An arginine on a loop, followed by a proline and a leucine, is the most distinctive residue of this site on a RelE/ParE family toxin from a type II toxin-antitoxin system of Methylococcaceae. All structures and shifts in binding described here come from computation, with no measurement to confirm them.

Target: MKYAFHPEAADEYAETVAYYKSLRTELGMRFDKAIKSVIASACELPARYRLELPPTIHKGRVQGFPYNVIFREVEDGIQILAVAHHRRRPLYWLGRV

Starting minibinder: GLAELFAESPERFYRVAKRMFRKSPEGAKKAFKEMLDSGKVPEKNGLKLMVILYKIVKNSPKGMEVLEELAEKGREVMAEQRRRAARSR

Co-folded model of the target and the binder:
Amino acid sequence: MKYAFHPEAADEYAETVAYYKSLRTELGMRFDKAIKSVIASACELPARYRLELPPTIHKGRVQGFPYNVIFREVEDGIQILAVAHHRRRPLYWLGRV
Amino acid sequence: GLAELFAESPERFYRVAKRMFRKSPEGAKKAFKEMLDSGKVPEKNGLKLMVILYKIVKNSPKGMEVLEELAEKGREVMAEQRRRAARSR
Repeated sequence: MKYAFHPEAADEYAETVAYYKSLRTELGMRFDKAIKSVIASACELPARYRLELPPTIHKGRVQGFPYNVIFREVEDGIQILAVAHHRRRPLYWLGRV
Repeated sequence: GLAELFAESPERFYRVAKRMFRKSPEGAKKAFKEMLDSGKVPEKNGLKLMVILYKIVKNSPKGMEVLEELAEKGREVMAEQRRRAARSR
């Protein structure tokens, strides 16, 4: 199962890792690991994650951080649509679909 | 109705929906919830509908609130449709 980032989601991911590293290096590393864990689990079984927008868009919590990974099922895997802070307006990523 | 218009012509649907949101976000909300409740929007077309509505309301906080409520309604409708399908097997 493969995955790819939408360019804007990749930007969000990089910016957030950098933000946490600026506070403490190991915090950034933990955030990075938590993101990768969600992605790996979503690649394994997307359906374990709650539907954010039917039929194929799911939301996975980033354990220990106020972020969600928004992704959709695609033919060969998943596409990451957003690395979204919990306070971001729901569905702000819809333009990336 | 709105479901039929969406199925026949997404372009005309876009123009009608845009006018409805401009006149009354609350009225548009009620109409689109009824559209979803009608069962006439196939599950596979729900994302297309939401993307069209997003393009209309993306710069309106009130409109985005409506879109959020419609997303919740869509999840409810999908759950009900799948429950009915499971009982029919």

Every mutation is made in the binder, and the starting design is the first running best.

## Mutant 1

Problem: How does p.Met50Ile/p.Tyr54Leu, in helix 4, fare?

Solution: Predicted affinity falls sharply. Met50 rests on target Leu53, while Tyr54 lies against target Leu94 and Gly95 and hydrogen-bonds to the Tyr92 backbone. Leucine cannot form that side-chain bond, but the mutant has no reliable pose to confirm a cause.

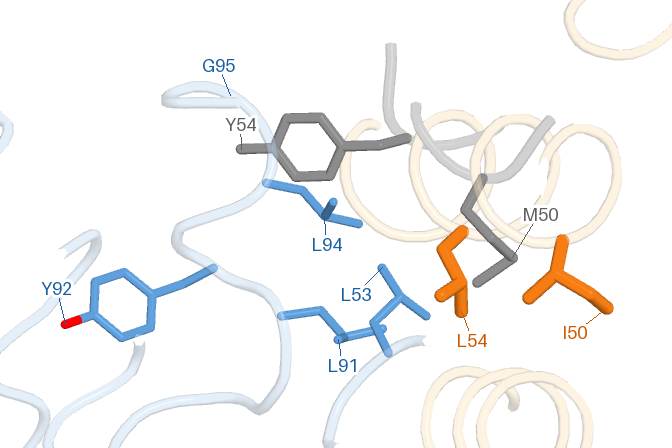
Mutations p.Met50Ile/p.Tyr54Leu overlaid on the earlier pose, with old side chains gray, new ones orange, and target Leu53, Tyr92, Leu94 and Gly95 blue. The close-ups each come from a single predicted structure, whose polar contacts are dashed; the description keeps to bonds found in a majority of the models.

## Mutant 2

Problem: What follows from p.Leu47Phe/p.Glu68Met, spanning helices 4 and 5?

Solution: The pair is expected to hurt badly, and its placement is uncertain. Leu47 nestles among target Leu53, Ile57 and Val97, where a ring may be too bulky. Methionine cannot reproduce Glu68's salt bridge to target Arg89.

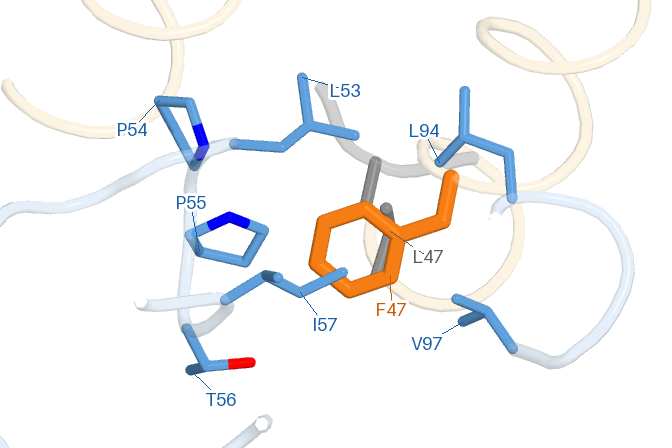
Mutation p.Leu47Phe beside target Leu53, Ile57 and Val97.

## Mutant 3

Problem: What does p.Val51Gln/p.Pro61Ala do?

Solution: It is predicted to be deleterious, with no dependable pose. Val51 meets target Val97, a nonpolar partner that may suit glutamine poorly. Pro61, in helix 5, only grazes target Arg89.

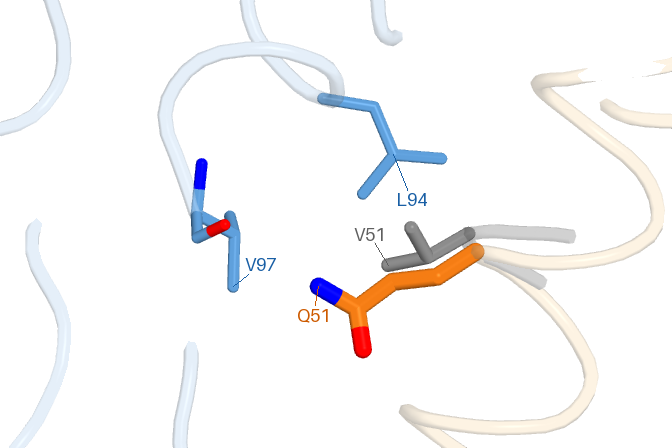
Mutation p.Val51Gln near target Leu94 and Val97.

## Mutant 4

Problem: How does p.Leu47Met/p.Glu72Gln compare?

Solution: Predicted affinity falls, and the binder's position is unresolved. Glu72 hardly reaches target Arg50, so suspicion leans toward position 47, where flexible methionine may fill the hydrophobic patch less well than leucine.

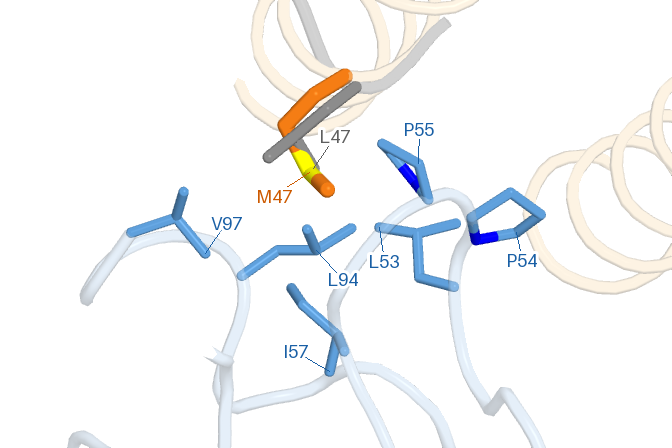
Mutation p.Leu47Met with target Leu53, Ile57 and Val97.

## Mutant 5

Problem: What comes of p.Leu67Trp/p.Arg75Glu in helix 5?

Solution: It is predicted to destabilize the complex greatly, and no trustworthy pose emerges. Leu67 touches target Leu91, where tryptophan might crowd. Arg75 lies on target Pro54 and hydrogen-bonds to the Glu52 backbone. Glutamate would relieve repulsion from target Arg50 but cannot donate that bond.

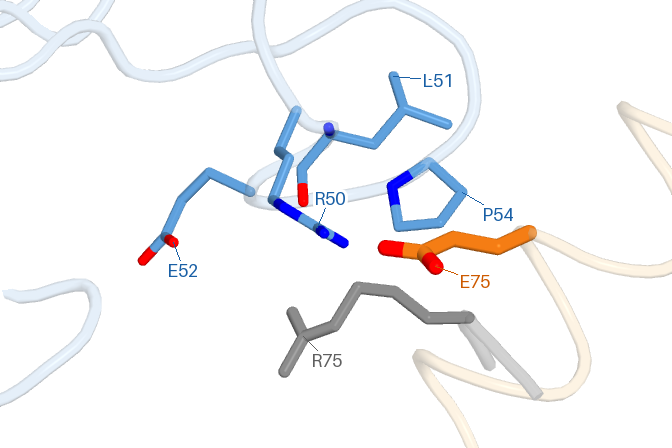
Mutation p.Arg75Glu near target Arg50, Glu52 and Pro54.

## Mutant 6

Problem: Which way does p.Glu43Pro/p.Gly46Phe, in helix 4, move the prediction?

Solution: Predicted affinity rises sharply, making this the running best. Gly46 has no steady partner, whereas Phe46 covers target Leu53 and Pro54. Pro43 keeps little of Glu43's contact with target Pro55, so the newly buried nonpolar surface is the likelier source of the gain.

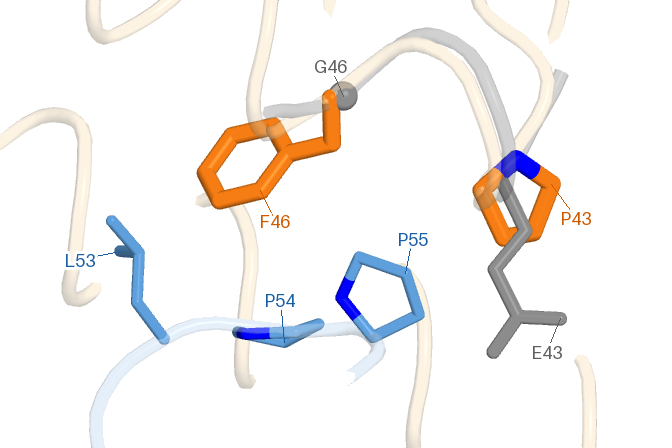
Mutations p.Glu43Pro/p.Gly46Phe beside target Leu53, Pro54 and Pro55.

## Mutant 7

Problem: What is the effect of p.Pro43Glu/p.Pro61Glu?

Solution: It is predicted to be beneficial and becomes the running best, retaining Phe46. The restored Glu43 reaches target Pro54 and Pro55. At position 61, a backbone hydrogen bond to target Arg89 gives way to a salt bridge. Either mutation could contribute.

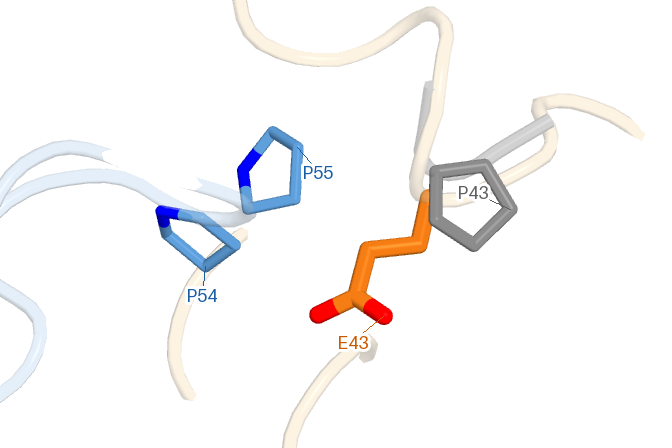
Mutation p.Pro43Glu next to target Pro54 and Pro55.

## Mutant 8

Problem: How does p.Glu43Lys/p.Phe46Tyr perform?

Solution: Predicted affinity falls steeply. Lys43 keeps target Pro55 but loses Pro54, while Tyr46 covers target Leu53 and Pro54 as phenylalanine does. So small a contact change hardly explains the drop, though the reversed charge or added hydroxyl may matter.

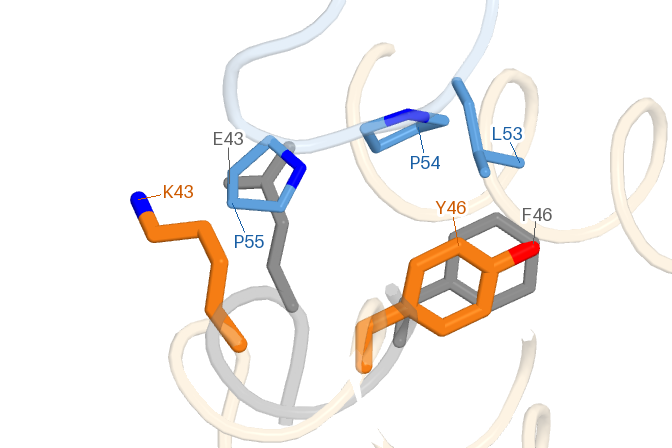
Mutations p.Glu43Lys/p.Phe46Tyr against target Leu53, Pro54 and Pro55.

## Mutant 9

Problem: What happens with p.Met64Gln/p.Glu68Asp in helix 5?

Solution: This is expected to hurt considerably. Gln64 keeps methionine's contact with target Arg89 and adds a hydrogen bond to the Pro90 backbone. Asp68 still touches target Pro90 but loses the Arg89 salt bridge, perhaps being too short. Binder Arg75 also trades its contact with target Pro54 for a salt bridge to Glu52.

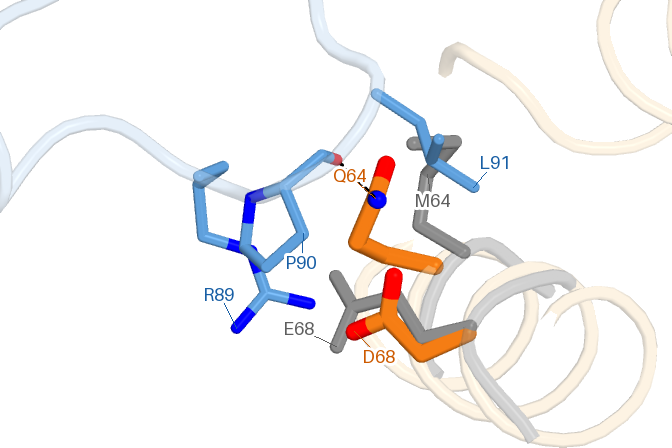
Mutations p.Met64Gln/p.Glu68Asp by target Arg89, Pro90 and Leu91.

## Mutant 10

Problem: Where does p.Leu47Ala/p.Arg82Gln leave the design?

Solution: The mutant is predicted to be strongly deleterious. Leu47 now sits on target Ile57 and Val97, whereas alanine merely brushes Pro54 and Ile57, probably leaving a gap. Gln82 gives up only faint contacts with target Leu51 and Pro54.

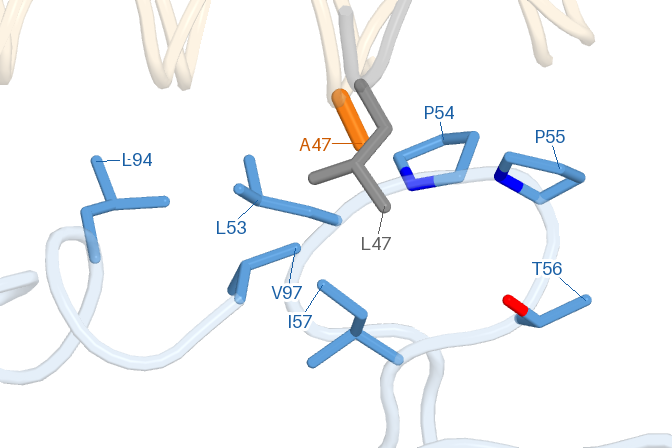
Mutation p.Leu47Ala facing target Pro54, Ile57 and Val97.

## Mutant 11

Problem: What does p.Glu68Trp/p.Arg75Asn bring?

Solution: It is predicted to destabilize the complex. Asn75 preserves arginine's contacts with target Glu52 and Pro54. Trp68 lies on target Pro90 and Leu91, and binder Met64 also gains Leu91, but this packing apparently cannot replace the lost salt bridge to target Arg89.

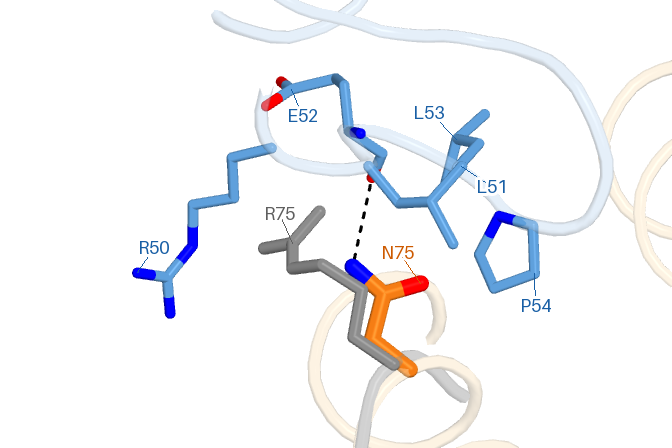
Mutation p.Arg75Asn near target Glu52 and Pro54.

## Mutant 12

Problem: How does p.Leu47Ala/p.Tyr54Lys turn out?

Solution: Predicted affinity falls a long way, leaving no credible pose. Alanine probably underfills the space by target Ile57 and Val97, and lysine lacks the flat ring that Tyr54 lays on target Leu94 and Gly95.

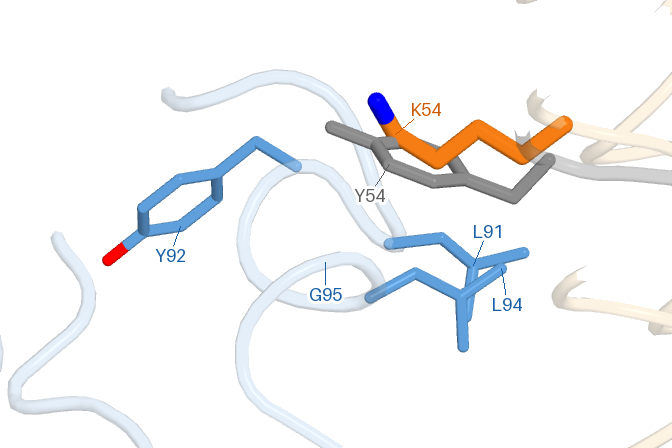
Mutation p.Tyr54Lys with target Tyr92, Leu94 and Gly95.

## Mutant 13

Problem: What results from p.Glu43Ala/p.Arg75Ile?

Solution: These mutations are expected to hurt. Ala43 loses target Pro54 and scarcely meets Pro55. Ile75 retains target Pro54, but its hydrocarbon side chain cannot hydrogen-bond to the Glu52 backbone. Both losses may count.

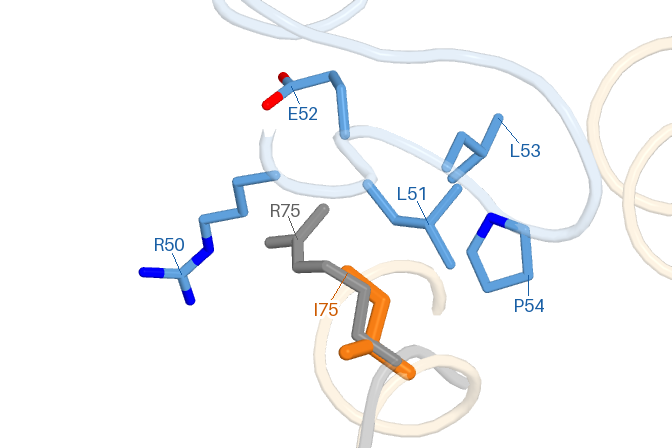
Mutation p.Arg75Ile beside target Glu52 and Pro54.

## Mutant 14

Problem: What is the outcome of p.Met64Asp/p.Glu68Phe?

Solution: It is predicted to destabilize the complex severely. Asp64 gains a salt bridge to target Arg89, but those from binder positions 61 and 68 vanish. Phe68 keeps target Pro90, while binder Leu67 loses target Leu91. The placement of acidic groups seems to matter.

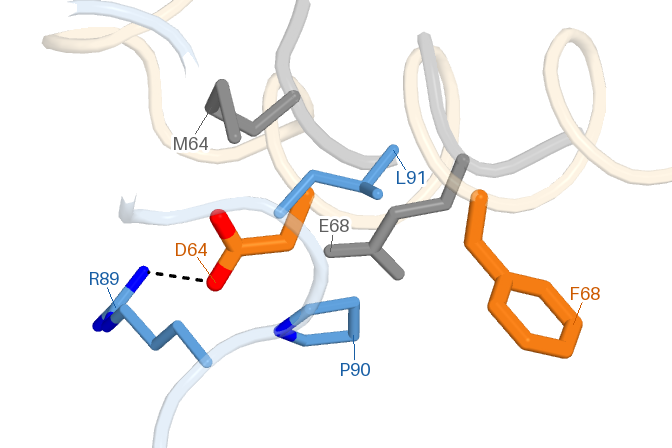
Mutations p.Met64Asp/p.Glu68Phe around target Arg89, Pro90 and Leu91.

## Mutant 15

Problem: How does p.Phe46Ala/p.Asn59His, in helix 4 and a loop, fare?

Solution: Predicted affinity falls sharply. Ala46 loses target Leu53 and only skims Pro54, which binder Glu43 also releases. Binder Met78 gains target Leu51, apparently too little to compensate. Neither residue at position 59 has a steady target partner.

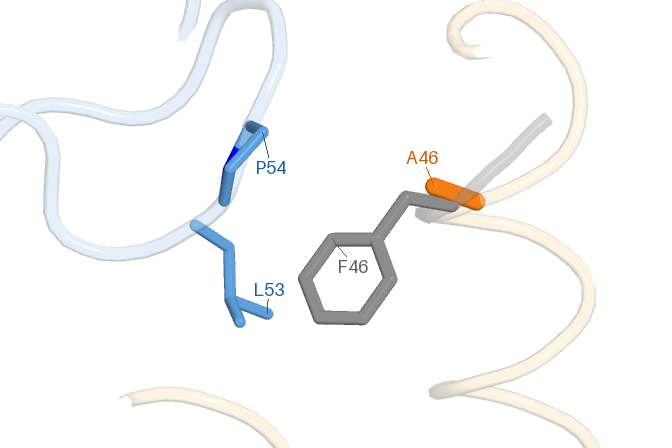
Mutation p.Phe46Ala opposite target Leu53 and Pro54.

## Mutant 16

Problem: What about p.Ser9Asp/p.Phe46Ala, also in a loop and helix 4?

Solution: It is predicted to be highly deleterious. Position 9 makes no lasting target contact either way. The losses at target Leu53 and Pro54 recur, although binder Met78 gains target Leu51 and Pro55. Two large drops with different noncontacting companion mutations point to the missing ring.

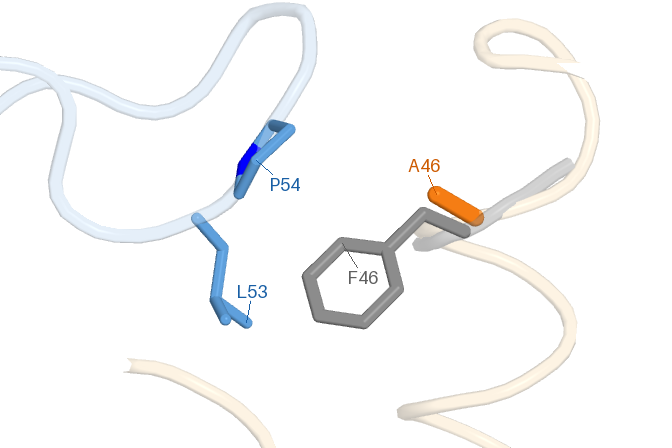
Mutation p.Phe46Ala shown with target Leu53 and Pro54.

## What the target wants

Mutant 7 is the best overall. It carries p.Gly46Phe/p.Pro61Glu relative to the start, with much higher predicted affinity and a confidently modelled interface.

Final minibinder: GLAELFAESPERFYRVAKRMFRKSPEGAKKAFKEMLDSGKVPEKNFLKLMVILYKIVKNSEKGMEVLEELAEKGREVMAEQRRRAARSR

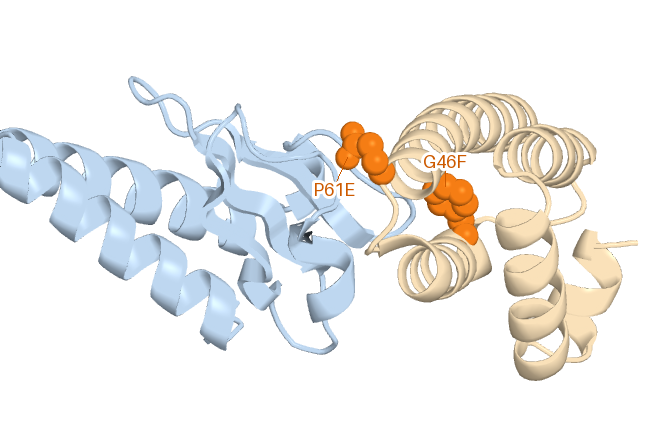
The final complex, with the target pale blue, the binder pale orange and side chains that differ from the start as orange spheres.

Because mutations came in pairs, individual preferences are inferences. In binder helix 4, the predictions favor close nonpolar packing: Phe46 and Met50 on target Leu53, Leu47 on target Ile57 and Val97, and Val51 on target Val97. Binder Tyr54 supplies both a ring and a hydrogen bond to the target backbone, while Glu43 lies along target Pro54 and Pro55.

In helix 5, they favor glutamates at 61 and 68 pairing with target Arg89, with Met64 against that arginine and Leu67 on target Leu91. Position 75 appears to suit a hydrogen-bond donor, such as arginine, for the target Glu52 backbone.

The predictions argue against shrinking binder positions 46 or 47, reshaping Leu47, removing the Tyr54 ring, making positions 51 or 64 polar, and shortening or neutralizing Glu68.